Substitutions in a nanobody against a Pseudoxanthomonas protein

The target is the peptidase S12 Pab87-related C-terminal domain-containing protein from Pseudoxanthomonas.

Target sequence: MRLPASLLLAATLCALPWHVAAQAAPDQGVLISQDTLDGYTGRYLTPDRLALRVWREGSVLKLQPDGGAPTTLIADSETTFHTSGGAARVEFAFDAADQVSHLLLVQGGATVKALRQQ

Starting nanobody, numbered sequentially along its chain: QVQLVESGGALVQPGGSLRLSCAASGFTVKDYFMRWYRQAPGKEREWVATIYPPFGFTAYEDSVKGRFTISRDDARNTVYLQMNSLKPEDTAVYYCAKLDDDSDIDDEYDSWGQGTQVTVSS

Backbone model:
Amino acid sequence: MRLPASLLLAATLCALPWHVAAQAAPDQGVLISQDTLDGYTGRYLTPDRLALRVWREGSVLKLQPDGGAPTTLIADSETTFHTSGGAARVEFAFDAADQVSHLLLVQGGATVKALRQQ
Amino acid sequence: QVQLVESGGALVQPGGSLRLSCAASGFTVKDYFMRWYRQAPGKEREWVATIYPPFGFTAYEDSVKGRFTISRDDARNTVYLQMNSLKPEDTAVYYCAKLDDDSDIDDEYDSWGQGTQVTVSS
């Protein structure tokens, strides 16, 4: 009548392969809920006084440095993104209250923390 | 190994221009956050400018915005600081720095050059 354990195992296997496929740098990345993306929006400030704006457009995030052009953030996971063109990665990080407190901008051998502004 | 050599510092009159160069070896400048700092006699070292490769974002300290431009030449593995409308308060030793891989900016460690002297006086 039901062998749903086999079906459940197949569903688990399907989830694992698509996560591995995201490592191959897909054009659109992993789909992230709009509520999750909205949690990342705001302004961030690097120690070098570079202000970064993050906002949602539909199902993607945008990142714009003050005085520069915006770029699209393509999700690799719930919290990790790469810029279009693949030059840099962005990871959102949380405080003890599970609120986004900063992002990490990773490029080459360097990582820079940008603090979320009020 | 990692080496940064600044050059182009000079004595110049107020309103003048200079272009500083930072020749790098042991790493590829386009892969790293590169900075200029300066230190005037008796003052703490202060940040001047950063270039965020490869998407080319730049950031500047407020007193130099519109006057200074950071850039790089990837073929020569060199970072530049173009300084226009120079003022006496720009007098300092200018240092080029490579941002090392440290996620805590308060404990950050940069690789530094020897510095080049810029003197702006009438």
């Amino acid at each position: 009548m039901r062998l749903p354990a086999s079906l459940l195992l197949a569903a688990t296997l399907c989830a694992l392969p698509w996560h591995v496929a995201a490592q191959a740098a897909p054009d659109q990345g992993v789909l992230i809920s709009q509520d999750t993306l909205d949690g990342y929006t705001g302004r961030y400030l690097t120690p070098d006084r570079l202000a970064l704006r993050v906002w949602r457009e539909g199902s993607v995030l945008k990142l714009q440095p003050d005085g520069g052009a915006p770029t699209t953030l393509i999700a690799d996971s719930e919290t990790t993104f790469h810029t279009s063109g693949g030059a840099a990665r962005v990871e959102f990080a949380f405080d003890a209250a599970d609120q986004v407190s900063h992002l990490l901008l990773v490029q080459g051998g360097a990582t820079v923390k940008a603090l979320r502004q009020q | 190994q990692v080496q940064l050599v600044e050059s182009g510092g000079a004595l110049v009159q107020p309103g003048g221009s200079l272009r500083l160069s930072c020749a790098a070896s042991g790493f590829t400048v386009k892969d790293y956050f590169m900075r200029w700092y300066r230190q005037a006699p008796g003052k703490e070292r202060e940040w001047v400018a950063t270039i965020y490769p490869p998407f080319g974002f730049t950031a500047y300290e407020d007193s130099v915005k519109g006057r200074f431009t950071i850039s790089r030449d990837d073929a020569r593995n060199t970072v530049y600081l173009q300084m226009n409308s120079l003022k006496p308060e720009d007098t300092a030793v200018y240092y080029c720095a490579k941002l090392d891989d440290d996620s805590d900016i308060d404990d950050e460690y940069d690789s530094w050059g020897q510095g080049t002297q810029v003197t702006v006086s009438s």

All structures and binding outcomes here are computed predictions, not measurements.

Step 1. Problem: Is predicted binding gained or reduced with L99M? Solution: Reduced. This CDR3 substitution trades branched leucine for more flexible methionine. Neither the starting nanobody nor the variant can be placed reliably on the target, so contacts cannot explain the loss. The starting design remains the baseline.

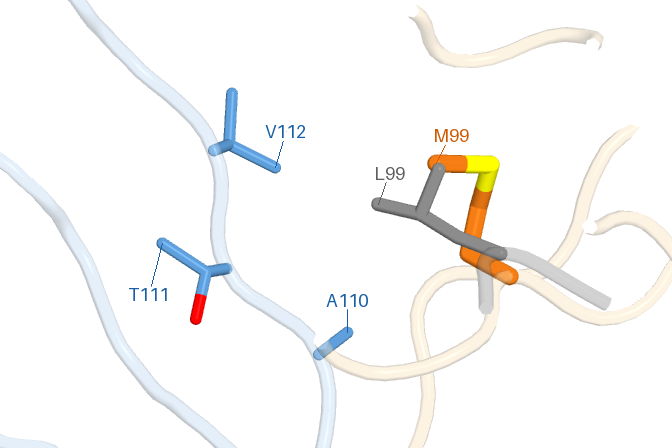
L99M near target Ala110, Thr111 and Val112, with the old side chain gray, the new one orange and target residues blue. Only one of the repeated predictions is pictured each time, with dashes for its possible hydrogen bonds; the text counts only contacts that most of the models share.

Step 2. Problem: What is the expected binding outcome of P54V? Solution: Probably unchanged binding. Valine removes proline's constraint on the CDR2 backbone, but the binding geometry stays uncertain. The baseline keeps Pro54.

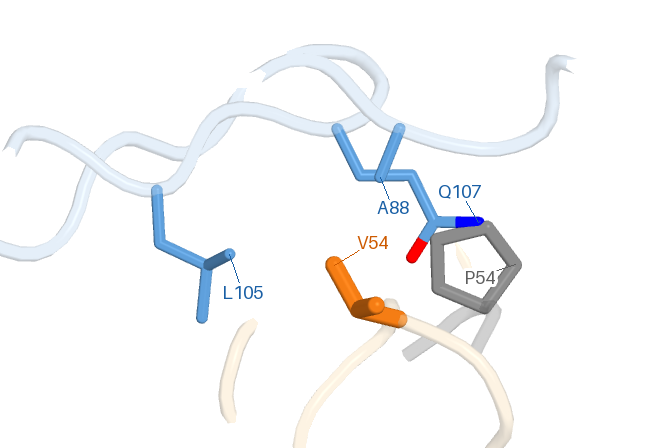
P54V near target Ala88, Leu105 and Gln107, with the old binder laid onto the new pose.

Step 3. Problem: What happens to predicted binding when the binder carries F33L? Solution: It improves. The nanobody now adopts a defined pose, with Leu33 of CDR1 resting against target Val112. A smaller aliphatic side chain may fit this hydrophobic spot better than an aromatic ring. F33L joins the baseline.

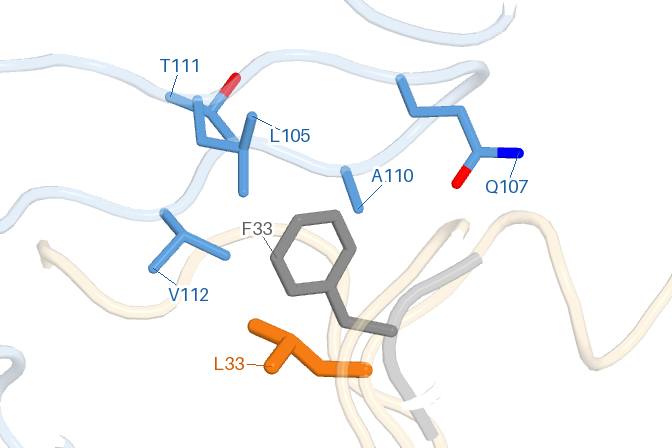
F33L near target Leu105, Gln107 and Val112.

Step 4. Problem: Is the Y52D variant predicted to bind more strongly? Solution: No, it appears to bind far more weakly. In the baseline, Tyr52 of CDR2 hydrogen-bonds to target Thr46 and nestles among Thr46, Leu50 and Val112. With aspartate the pose becomes uncertain, plausibly because a short, charged group cannot cover this largely nonpolar patch. Tyr52 stays.

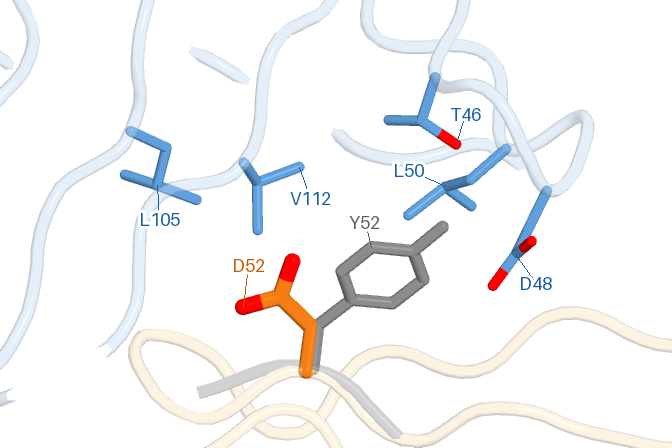
Y52D laid onto the baseline pose, near target Thr46, Leu50 and Val112.

Step 5. Problem: Is modelled binding gained or reduced with D102M? Solution: Reduced. Asp102 of CDR3 touches target Pro47 and Val112, shares a backbone hydrogen bond with Thr111, and lies near the like-charged Asp48. Methionine would remove that repulsion, yet no dependable pose remains, so the contacts leave the loss unexplained. The baseline is unchanged.

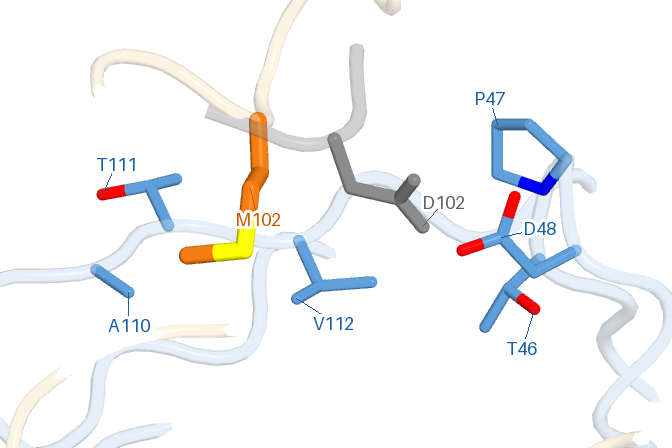
D102M near target Pro47, Asp48, Thr111 and Val112.

Step 6. Problem: What is the expected binding outcome of A59V? Solution: Probably diminished binding. Ala59 of CDR2 sits against target Asp48, and with valine the nanobody has no settled placement. There may be too little room for a branched side chain. Ala59 stays.

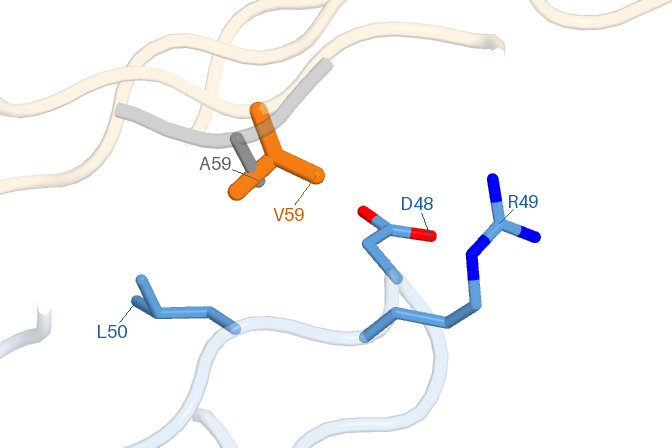
A59V near target Asp48, Arg49 and Leu50.

Step 7. Problem: What happens to predicted binding when the binder carries Y52L? Solution: It deteriorates sharply, and the pose becomes unreliable. Leucine is hydrophobic but lacks both the hydroxyl that bonds to target Thr46 and the ring that covers Leu50 and Val112. Hydrophobicity alone seems insufficient, and the baseline keeps Tyr52.

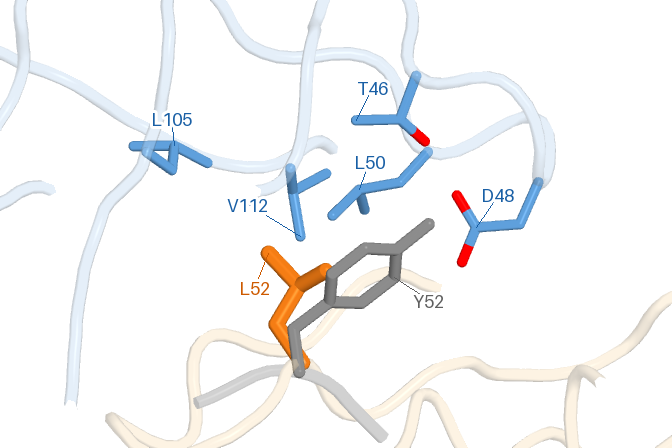
Y52L near target Thr46, Leu50 and Val112.

Step 8. Problem: Is the R35Y variant predicted to bind more strongly? Solution: No, it appears to bind far more weakly. Arg35 of CDR1 forms a salt bridge with target Asp48, which neutral tyrosine cannot reproduce. The variant has no clear pose, suggesting that this charge pair anchors the nanobody. Arg35 stays.

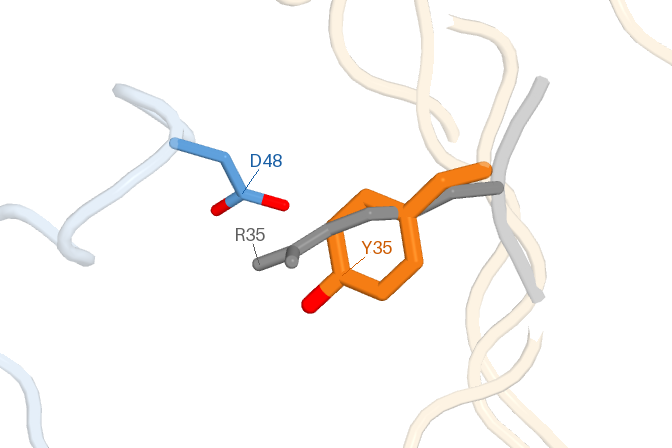
R35Y near target Asp48.

Step 9. Problem: Is predicted binding gained or reduced with F55S+F57Y? Solution: Greatly reduced. In the baseline's CDR2, Phe55 touches target Thr83, while Phe57 lies against target Leu50 and Pro65. Both substitutions add polarity and the defined pose is lost, but this step cannot separate their effects. The pair is discarded.

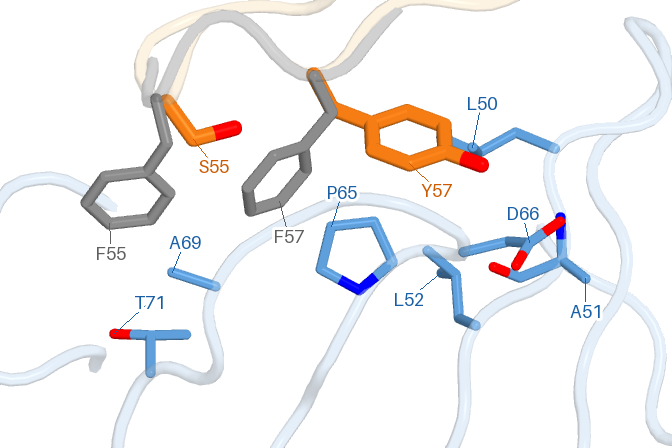
F55S+F57Y laid onto the baseline pose, near target Leu50, Leu52 and Pro65.

Step 10. Problem: What is the expected binding outcome of F57W? Solution: Probably improved binding. Binder Trp57 keeps the contacts with target Leu50 and Pro65 and also reaches Leu52 and Leu63. Its larger indole ring seems to fill this hydrophobic patch more completely. F57W joins the baseline.

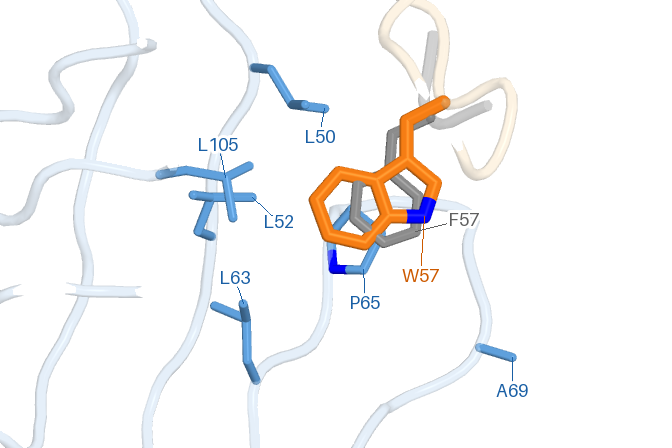
F57W near target Leu50, Leu52, Leu63 and Pro65.

Step 11. Problem: What happens to predicted binding when this new baseline carries Y52L? Solution: It deteriorates. This time the pose survives, and binder Leu52 still touches target Leu50 and Val112, but the hydrogen bond to Thr46 disappears. This suggests that the tyrosine hydroxyl adds something beyond packing. Tyr52 stays.

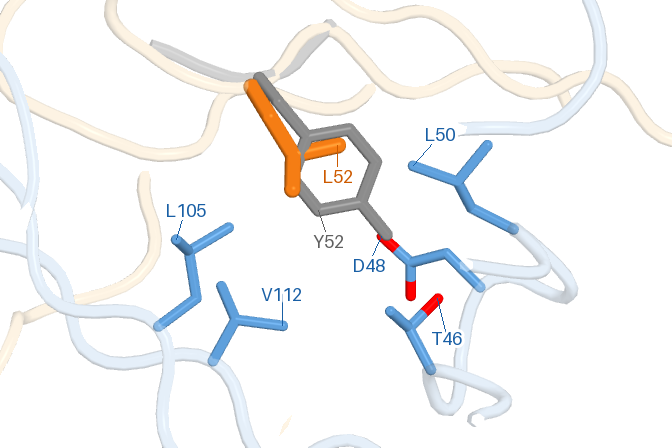
Y52L near target Thr46, Leu50, Leu105 and Val112.

Step 12. Problem: Is the Y32T variant predicted to bind more strongly? Solution: No, it appears comparable. Tyr32 of CDR1 leans on target Gly109, whereas threonine makes no consistent contact, so that interaction probably contributes little. The baseline keeps Tyr32.

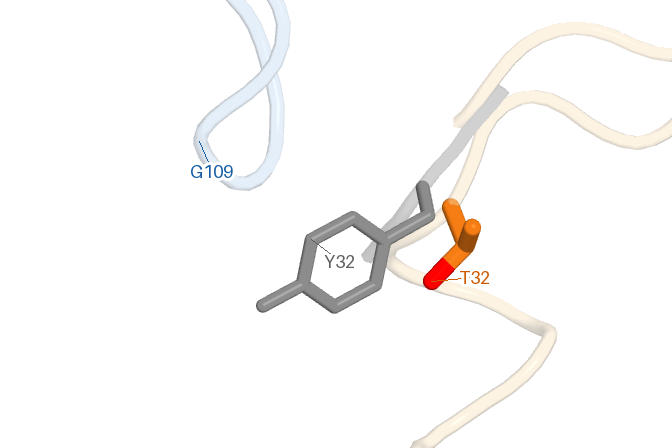
Y32T near target Gly109.

Step 13. Problem: Is modelled binding gained or reduced with P54V on the current baseline? Solution: Gained. Binder Pro54 touches target Ala87 and Gln107. Valine keeps only the Gln107 contact, but the backbone of neighbouring binder Pro53 gains a hydrogen bond to that glutamine. Removing one proline may let CDR2 adjust, a benefit perhaps unavailable in step 2, before the pose is established. P54V joins the baseline.

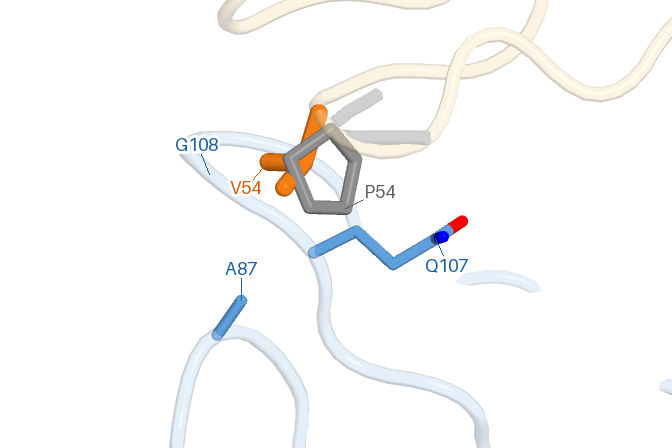
P54V near target Ala87, Gln107 and Gly108.

Step 14. Problem: What is the expected binding outcome of F55S alone? Solution: Probably improved binding. Binder Phe55 lies against target Thr83, Ala87 and Ala88, whereas serine hydrogen-bonds to target Gln107. Binder Val54 switches from Gln107 to Ala87, and binder Asp102 loses its backbone bond to target Thr111. The new polar contact apparently outweighs these losses, and F55S joins the baseline.

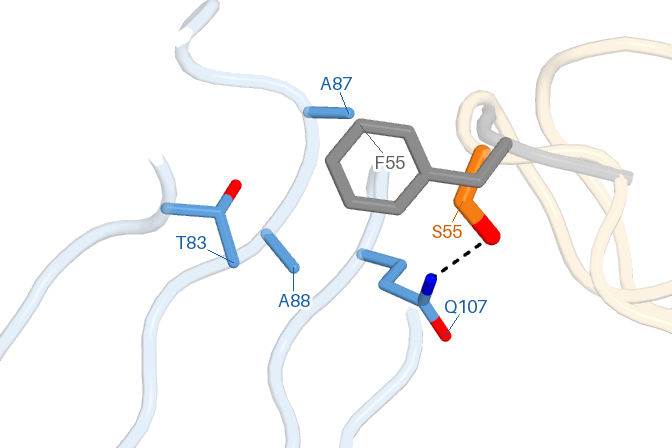
F55S near target Thr83, Ala87, Ala88 and Gln107.

Step 15. Problem: What happens to predicted binding when the binder carries L99A+D102T? Solution: It improves. In CDR3, neither leucine nor alanine at position 99 makes lasting target contact. Asp102 only grazes target Thr111, whereas Thr102 hydrogen-bonds to its backbone and touches target Val112. Binder Leu33 also regains contact with Val112, and binder Ile105 meets target Asp48. Small, neutral threonine may suit this strand, but Ala99 could also reshape the loop, so neither earns sole credit. Both join the baseline.

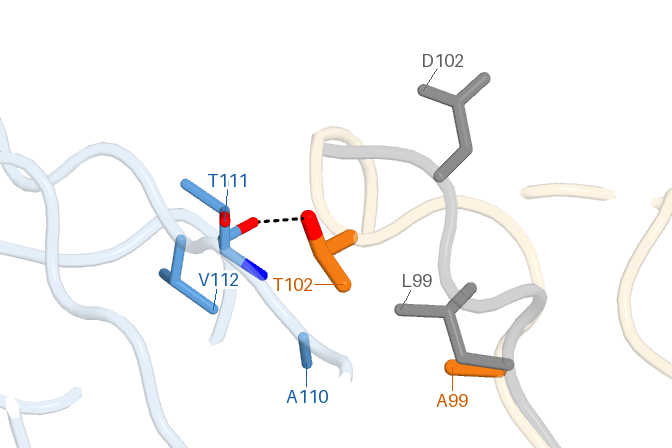
L99A+D102T near target Ala110, Thr111 and Val112, with the old binder laid onto the new pose.

Step 16. Problem: Is the W57Y variant predicted to bind more strongly? Solution: No, it appears to bind more weakly. Binder Trp57 now spans target Leu50, Leu52, Leu63, Pro65, Leu105 and Gln107, while tyrosine reaches only Leu50, Leu52 and Pro65. The smaller, more polar ring seems a poorer match, which may also contribute to the loss in step 9. Trp57 stays.

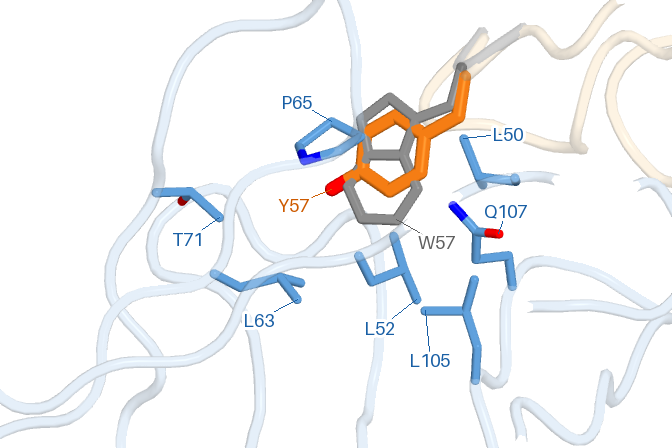
W57Y near target Leu50, Leu52, Leu63, Pro65, Leu105 and Gln107.

The best design is the baseline from step 15, carrying F33L+P54V+F55S+F57W+L99A+D102T. It has a confidently modelled interface and is predicted to bind far better than the start.

Final sequence: QVQLVESGGALVQPGGSLRLSCAASGFTVKDYLMRWYRQAPGKEREWVATIYPVSGWTAYEDSVKGRFTISRDDARNTVYLQMNSLKPEDTAVYYCAKADDTSDIDDEYDSWGQGTQVTVSS

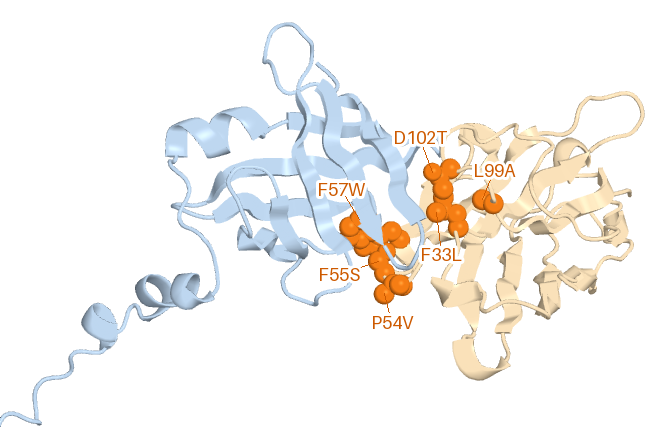
The final complex, with the target pale blue, the binder pale orange and side chains that differ from the start as orange spheres.

The predictions favor a binder that covers the target's hydrophobic strands with two CDR2 aromatics. Trp57 spreads over the leucine-rich patch beside target Pro65, and Tyr52 combines packing with a hydrogen bond to target Thr46. They also favor a positive charge at binder position 35, where arginine pairs with target Asp48. Binder Trp47, Thr50 and Ile105 surround that aspartate, and binder Lys65 pairs with target Asp66, though no step tests those four positions.

Around this core, the predictions favor modest side chains on the binder: Leu33 against target Val112, Val54 against Ala87, Ser55 bonding to Gln107, and a small Ala59 beside Leu50. Binder Thr102, which meets the backbone of target Thr111, is favored together with Ala99. The changes to avoid in the binder are aspartate or leucine at 52, a ring smaller than tryptophan at 57, loss of the charge at 35, valine at 59, and methionine at 99 or 102.